Tuning an antibody against a Rhynchospora SCP domain

The target is an SCP domain-containing protein from the sedge genus Rhynchospora. The site is a helical surface rich in acidic side chains, bordered by strands and loops that add aromatic and polar groups. The binder is an antibody Fv.

Target sequence: MARSKSSLTFLLFLSSLLAITIAQNSVQDIIKAHNEVRAEVDLPPLRWSKKLARYARAYAKQRVNDCRTVHSGGVFGENLFWGNPGGLFLIDAIYRWAEEKQFYDYNTNKCVAGEKCGHYTQLVWARTQRVGCAKETCHNGDDFMICNYSPAGNIKGQKPY

Starting antibody: VH: QVQLKESGPDLVQPSQTLSLTCTVSGFSLIIYVIHWVRQPPGKGLEWVGTLRYMDRTVYNSALKSRLSISRDTSKNQVFLKLSSLETEDTAMYYCTREGYFERLGYALAYWGQGTSVTVSS VL: DIQMTQTTSSLSASLGDRVTFSCRASQDIRKYLNWYQQKPDGTVKLLIFYASKLYSGVPSRFSGSGSGTDYSLTIANLEQEDFATYFCQQSYTNKWTFGSGTKLEIK

Predicted starting complex, target first:
């Protein structure tokens, strides 16, 4: 162990680089997905927030027993996703939220009756600057995914952009 | 209105590569998932593969070594390439768009009319 | 891979009849089962998703049921346009599979 100090240090460094690269690529994909959707309406990109990501992860862990898409009730904007079976990525949730664009009427600032569009309007909320997300696999094998946003979007009476 | 239209050669030779194009309209390829499904004459439907977000793909295990699915979002086109063709690859080929129903899962909600491909020497 | 079995290859029925199609999965698929109709001209339409949910625009004479490994599609009061081939398909895993289909023919 002491004789192989430089080899062990190098292996730990490579392991750390791989872990950082995987986490960075996952974060990069989340940001890319948000910003592809925002670019369609000429909005500036979001930036990653570790604070929002920690908040998101803490809440996702609370949900693993029931996997219900119940909002956390905090001060941040929030998009929730439930998916089955496991093996989904956070980008799957983001693009599924973006599909709600088909139900959003910009002129009236309303959703099509009987449909949801609030996940989409949060994605394209112009004043929102930061995002943090987390995924947890629930006990039944389904995925719970959450993104939190600051400043929060979906303010009553305001258009997203 | 969502539309998918398959196109490509109707007759190809064994050992060649099949190249099919699915041209889409009424939606953005960036944010929707596309599948290819085929049906050999007199047989059932067979899922070929999926093109997911950010060009991720999932392929039928039996076809995986010969299959490539890709897209050009600027042209609203999805491509299917199937190499080393065999007569058993003779089929109607369909392009489909996945529908998402939240907690109720996924299904093939939108279908093209299909394009017929014959692999014959 | 999950195998989807439709053991009956064809059914014969008359207008106004009630028919039931069966589909079995090789493992529990937790209701992630869809039904499709293929007309003789080759057009394919989604009928039922999540075992029992009627897709938009599909007539209420169509219904689905089942859980675990056993699933059914029922058509009440058959109409002329219902004579087609019916496929089940699982979307429980990332690698989707269809049943072999059951053709509904007019008596």
């Amino acid at each position: 162990m002491a004789r192989s100090k430089s080899s062990l240090t190098f292996l730990l460094f490579l392991s750390s680089l791989l872990a950082i690269t995987i986490a960075q690529n996952s974060v990069q994909d989340i940001i890319k997905a948000h910003n592809e959707v925002r670019a369609e309406v000429d909005l500036p990109p979001l930036r990653w927030s570790k604070k929002l990501a920690r908040y998101a992860r803490a809440y996702a862990k609370q949900r693993v027993n029931d996997c219900r898409t119940v909002h956390s009730g905090g001060v941040f904007g929030e998009n929730l996703f439930w998916g089955n079976p496991g093996g989904l990525f956070l980008i799957d949730a983001i693009y599924r939220w973006a599909e709600e664009k088909q139900f959003y009427d910009y002129n009236t600032n309303k959703c099509v009756a009987g449909e949801k569009c609030g996940h989409y309007t949060q994605l394209v909320w112009a004043r929102t600057q930061r995002v943090g997300c987390a995924k947890e696999t629930c006990h039944n094998g389904d995925d719970f995914m959450i993104c939190n946003y600051s400043p929060a979007g979906n303010i009553k009476g305001q258009k997203p952009y | 209105q969502v539309q998918l239209k398959e196109s490509g050669p109707d007759l190809v030779q064994p050992s060649q590569t099949l190249s099919l194009t699915c041209t889409v309209s009424g939606f953005s390829l960036i944010i929707y998932v596309i599948h290819w499904v085929r049906q050999p004459p007199g047989k059932g439907l067979e899922w070929v593969g999926t093109l997911r977000y950010m060009d991720r793909t999932v392929y039928n295990s039996a076809l995986k070594s010969r299959l490539s699915i890709s897209r050009d979002t600027s042209k609203n086109q999805v491509f299917l390439k199937l190499s080393s063709l065999e007569t058993e690859d003779t089929a109607m080929y369909y392009c489909t768009r996945e529908g998402y129903f939240e907690r109720l899962g996924y299904a093939l909600a939108y279908w093209g009319q299909g394009t017929s491909v014959t692999v014959s020497s | 891979d999950i195998q989807m079995t439709q053991t009956t290859s064809s059914l014969s029925a008359s207008l106004g009849d009630r028919v039931t199609f069966s589909c079995r999965a090789s493992q529990d698929i937790r209701k992630y089962l869809n039904w499709y109709q293929q007309k003789p001209d080759g057009t394919v339409k989604l009928l039922i998703f999540y075992a029992s949910k009627l897709y938009s625009g599909v007539p209420s004479r169509f219904s689905g049921s089942g859980s675990g490994t056993d699933y059914s599609l029922t058509i009440a009061n058959l109409e002329q346009e219902d004579f087609a081939t019916y496929f089940c398909q699982q979307s429980y895993t990332n690698k989707w599979t269809f049943g072999s289909g059951t053709k509904l023919e007019i008596k």

Every structure and every effect on binding described here comes from computation, with no experiment behind it. Antibody residues carry H: or L: for the heavy or light chain, and unprefixed residues belong to the target. Numbering runs sequentially along each chain rather than following an antibody scheme. Each candidate is made from the parent, the best design so far, and its mutations are kept only if it improves on that parent.

If the antibody is given H:Y32R + H:R103H, it is expected to bind much as before. In CDR-H1, H:Arg32 rests against Glu99 as the tyrosine does. In CDR-H3, H:His103 stays against Trp82 but lacks the arginine's hydrogen bond to the Cys67 backbone. Elsewhere, the H:Glu102 backbone gains a hydrogen bond to Arg96, while H:Ser28 loses its bond to Glu40 and H:Glu98 its salt bridge with Arg96. Neither mutation is kept.

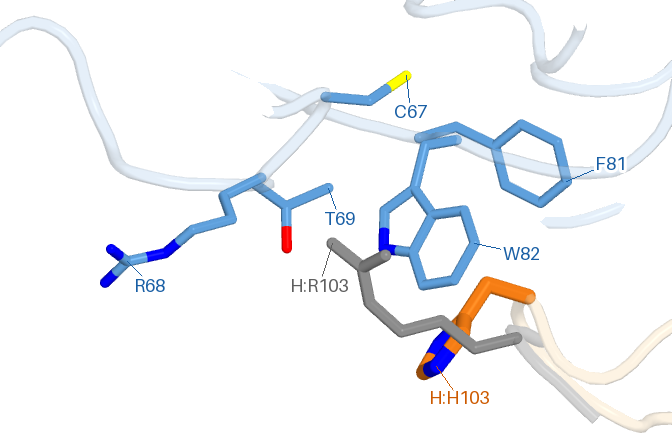
H:R103H beside Cys67, Arg68, Thr69, Phe81 and Trp82, with the old side chain gray, the new one orange and target residues blue. Only one of the repeated predictions is pictured each time, with dashes for its possible hydrogen bonds; some don't hold up in repeat predictions, and the text doesn't count them.

The predicted affinity conferred by L:Y32F roughly equals the parent's. This CDR-L1 ring still lies against Asn84 without its hydroxyl and now meets Trp82 too. The hydroxyl seems dispensable, but the starting design remains the parent.

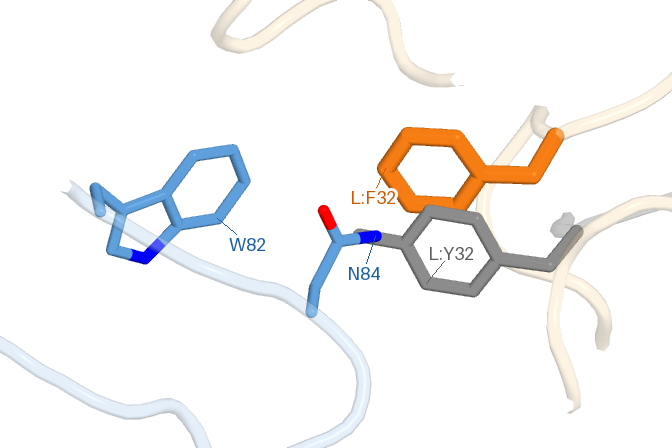
L:Y32F next to Trp82 and Asn84.

As for L:N94L, the antibody is predicted to bind better. The CDR-L3 asparagine has no lasting contact with the target, and leucine only grazes Gly87 and Leu88. A nonpolar side chain may suit the neighborhood of Leu88, though so faint a contact hardly explains the gain. This candidate becomes the parent.

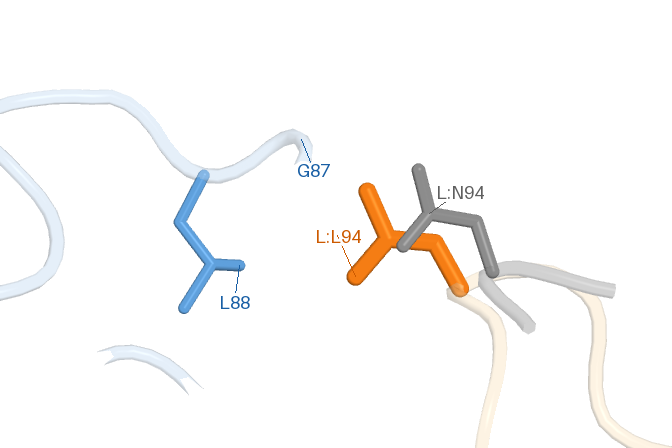
L:N94L near Gly87 and Leu88.

In the L:Y92N variant, the modelled hold on the target is essentially unchanged. The CDR-L3 tyrosine leans on Pro85, which the smaller asparagine scarcely reaches. That packing apparently contributes little, and the parent stays.

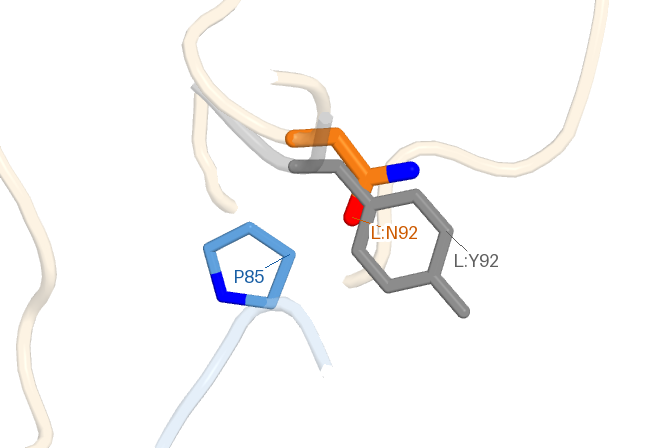
L:Y92N beside Pro85.

Given H:M54L + H:Y100M, the antibody is predicted to bind worse. In CDR-H2, H:Met54 nestles among Asp29, Lys32, Ala33, Ile91 and Tyr95, and the shorter, branched leucine misses Ala33 and Tyr95. In CDR-H3, H:Met100 meets Glu99 and Phe103, abandoning the tyrosine's place against Phe81 and Arg96. The antibody also shifts on the target, and H:Tyr53 loses its hydrogen bond to Arg96. Either mutation could be responsible, and both are dropped.

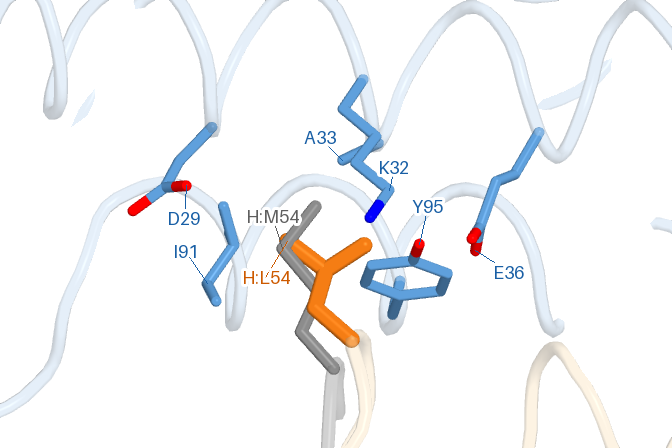
H:M54L among Asp29, Lys32, Ala33, Glu36, Ile91 and Tyr95.

The computed affinity with H:Y53L trails the parent's by a wide margin. This CDR-H2 tyrosine lies along Asp92, Tyr95 and Arg96 and hydrogen bonds to Arg96 and Glu99. Leucine retains only Tyr95, and neighboring H:Met54 loses Ala33. Leucine plausibly gives up the fit to this charged helix without offering anything in exchange, and it is discarded.

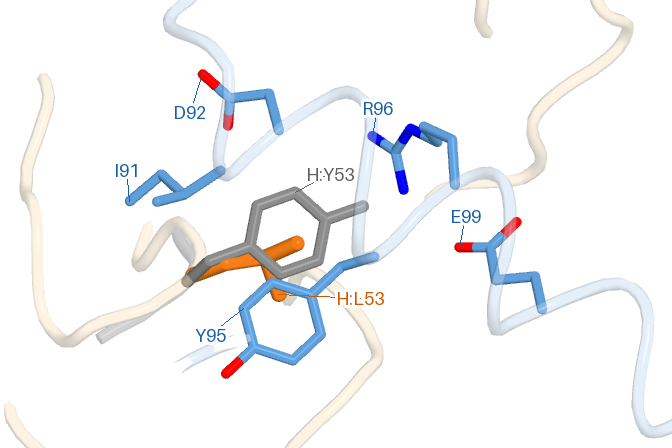
H:Y53L facing Ile91, Asp92, Tyr95, Arg96 and Glu99.

With H:R56G + H:R97Y, the antibody ends up with weaker predicted binding. In the parent's CDR-H2, H:Arg56 forms a salt bridge with Asp29 and lies against Phe89 and Ile91, whereas glycine merely brushes Gln24. In CDR-H3, H:Tyr97 gains a hydrogen bond to Glu99 where the arginine has no stable contact, but H:Tyr106 comes away from Arg96. Removing a positive charge from this acidic patch is a plausible cause, though the pair does not isolate it. Neither mutation carries forward.

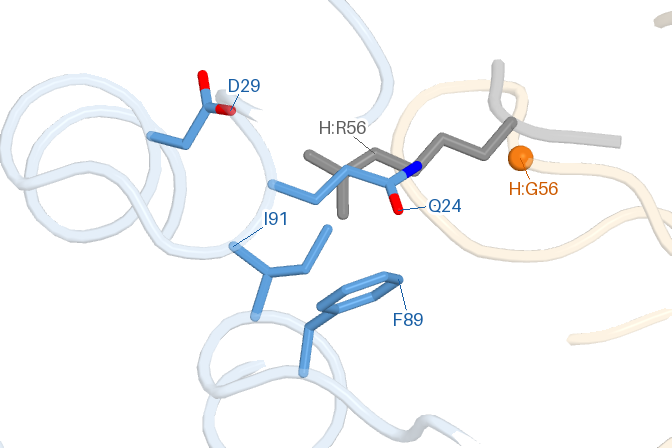
H:R56G with Gln24, Asp29, Phe89 and Ile91.

In the H:Y100R variant, the hold on the target is expected to be weaker. Arginine still touches Arg96 but loses Phe81, and a new hydrogen bond from the L:Tyr92 backbone to Asn84 does not compensate. Methionine here also misses Phe81, which suggests that a ring spanning Phe81 and Arg96 fits best. The tyrosine stays.

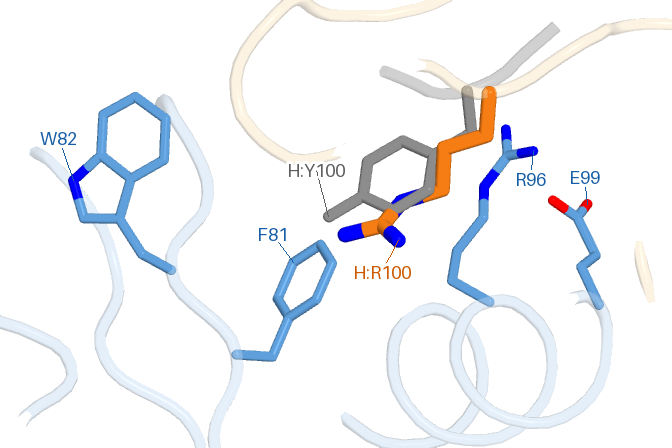
H:Y100R near Phe81, Trp82, Arg96 and Glu99.

If the antibody receives H:R52S, it is predicted to bind less well. This CDR-H2 arginine forms a salt bridge with Asp92, despite sitting near the positive Arg96. Short, neutral serine only just reaches Asp92. Losing the bridge seems to outweigh both the relief from repulsion and a new hydrogen bond from H:Tyr32 to the Glu99 backbone, so the arginine remains.

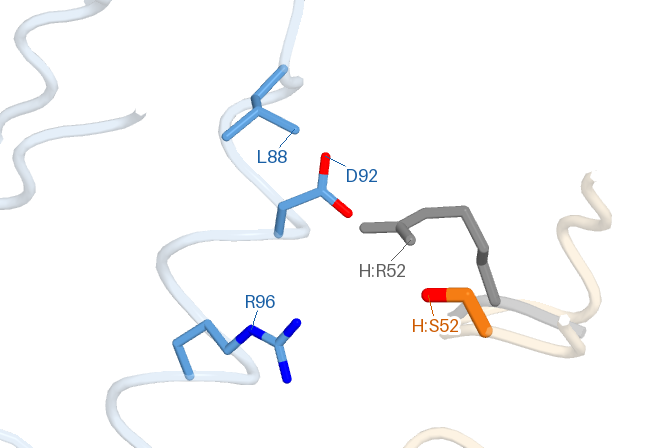
H:R52S beside Leu88, Asp92 and Arg96.

The predicted affinity conferred by H:Y53D + H:E102D falls far below the parent's. The variant cannot be placed reliably on the target, so its contacts are unknown. In the parent's arrangement, H:Asp53 would replace the tyrosine's packing and hydrogen bonds with a negative charge near Asp92 and Glu99. Shortening H:Glu102, which sits near Glu100, might strain its salt bridge with Lys116. Both explanations are conjecture, and the parent stands.

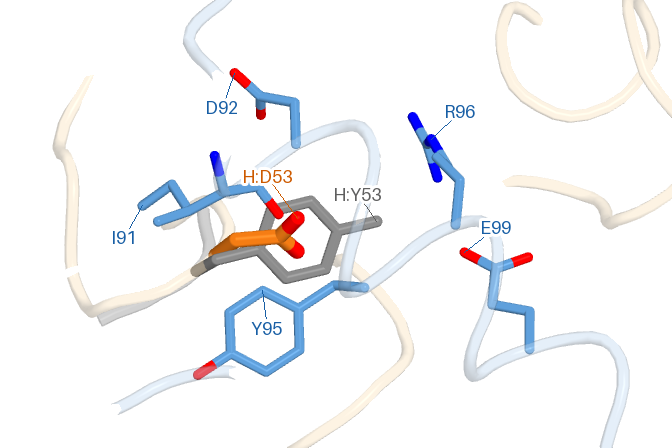
H:Y53D laid onto the parent's pose, with Ile91, Asp92, Tyr95, Arg96 and Glu99.

As for H:G99R, the antibody ends up with stronger predicted binding. The CDR-H3 glycine makes no consistent contact, while arginine stretches along Phe103 to a salt bridge with Glu115. Nearby, H:Arg97 gains a hydrogen bond to Gln102 and H:Tyr32 to the Glu99 backbone. H:Ile31 trades Tyr95 for Glu99, and H:Tyr53 loses its bond to Glu99. A long, positive side chain appears to suit this acidic edge of the site. This candidate is the new parent.

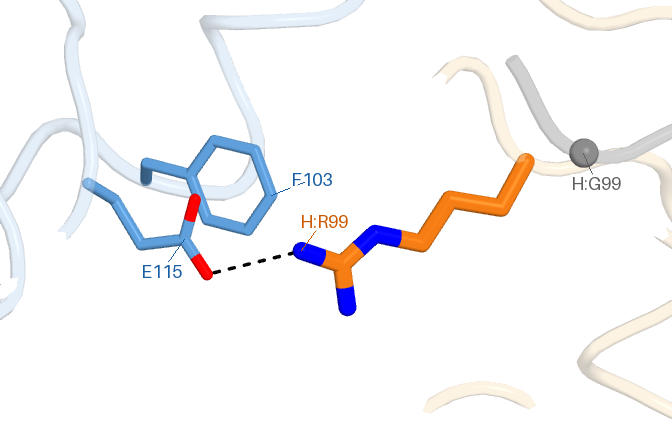
H:G99R with Phe103 and Glu115.

In the L:Y32V variant, the computed hold is about the same. Valine only skims Asn84, where tyrosine sits against it, so the ring seems to matter little in this parent. The mutation is not kept.

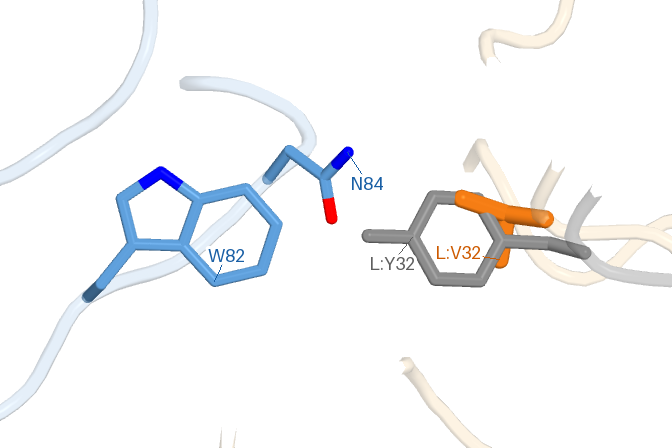
L:Y32V next to Trp82 and Asn84.

Given H:Y53P + L:Y32F, the antibody is expected to bind better. H:Pro53 keeps Tyr95 but gives up the tyrosine's contact with Asp92 and hydrogen bond to Arg96. L:Phe32 adds Trp82 to its Asn84 contact, and H:Arg52 no longer sits close to the like-charged Arg96.

The contacts do not fully explain this, since H:Leu53 also keeps only Tyr95 and fares far worse in the predictions. Proline's rigid backbone may shape CDR-H2 in a way leucine cannot. L:Y32F alone is neutral, but in an earlier parent, so neither mutation can claim the credit. Both pass into the new parent.

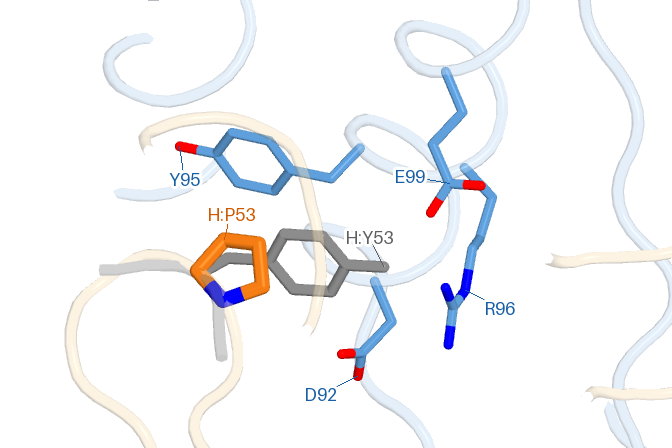
H:Y53P facing Asp92, Tyr95, Arg96 and Glu99.

The expected affinity with H:R52K + L:Y92F about matches the parent's. Lysine preserves the salt bridge with Asp92. Phenylalanine lies against Asn84, as the tyrosine now does, and adds a hydrogen bond to it through its own backbone. Meanwhile H:Glu98 comes close to Glu99, another negative charge. The parent is unchanged.

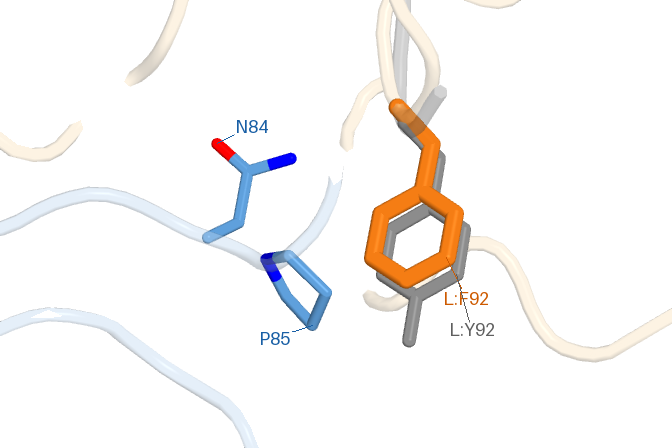
L:Y92F beside Asn84 and Pro85.

As for H:R52K alone, the antibody is predicted to bind about as well as before. The Asp92 bridge again survives, and H:Glu98 again nears Glu99. Set beside the serine result, this suggests that the position needs a positive charge with enough reach, which either lysine or arginine supplies. The parent keeps arginine.

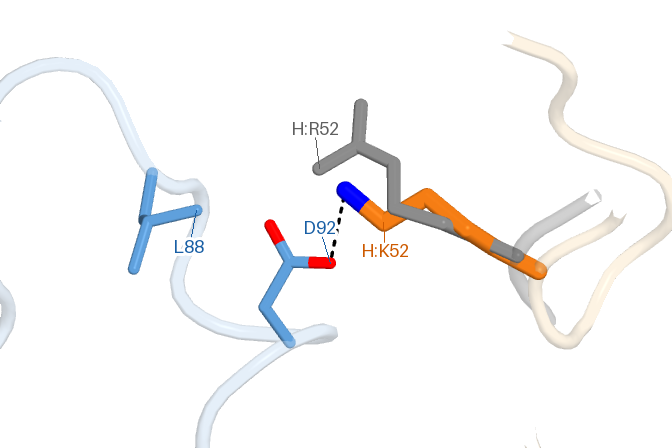
H:R52K near Leu88 and Asp92.

The best design overall carries H:Y53P + H:G99R + L:Y32F + L:N94L. It is predicted to bind far better than the starting antibody, and its interface is modelled with confidence.

Final antibody: VH: QVQLKESGPDLVQPSQTLSLTCTVSGFSLIIYVIHWVRQPPGKGLEWVGTLRPMDRTVYNSALKSRLSISRDTSKNQVFLKLSSLETEDTAMYYCTRERYFERLGYALAYWGQGTSVTVSS VL: DIQMTQTTSSLSASLGDRVTFSCRASQDIRKFLNWYQQKPDGTVKLLIFYASKLYSGVPSRFSGSGSGTDYSLTIANLEQEDFATYFCQQSYTLKWTFGSGTKLEIK

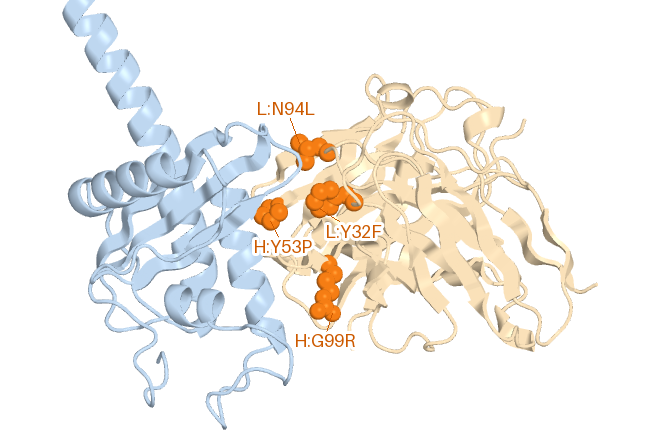
The final complex, with the target pale blue, the antibody pale orange and side chains that differ from the start as orange spheres.

Against this target, the predictions favor long, positive side chains facing the acidic residues: H:Arg52 (or lysine) and H:Arg56 at Asp92, and H:Arg99 at Glu115. The modelled interface also pairs L:Arg30 with Asp142, H:Glu98 with Arg96 and H:Glu102 with Lys116, though none of those is tested alone. For packing, the predictions favor H:Tyr100 across Phe81 and Arg96, probably a flexible methionine at H:54, and leucine over asparagine at L:94. H:53 does well with tyrosine, or with proline accompanied by L:Phe32, while L:32 and L:92 tolerate smaller side chains.

The predictions argue against leucine and probably aspartate at H:53, against replacing the H:Tyr100 ring with a flexible chain, and against trimming H:Arg52, and perhaps H:Arg56, to a small neutral residue.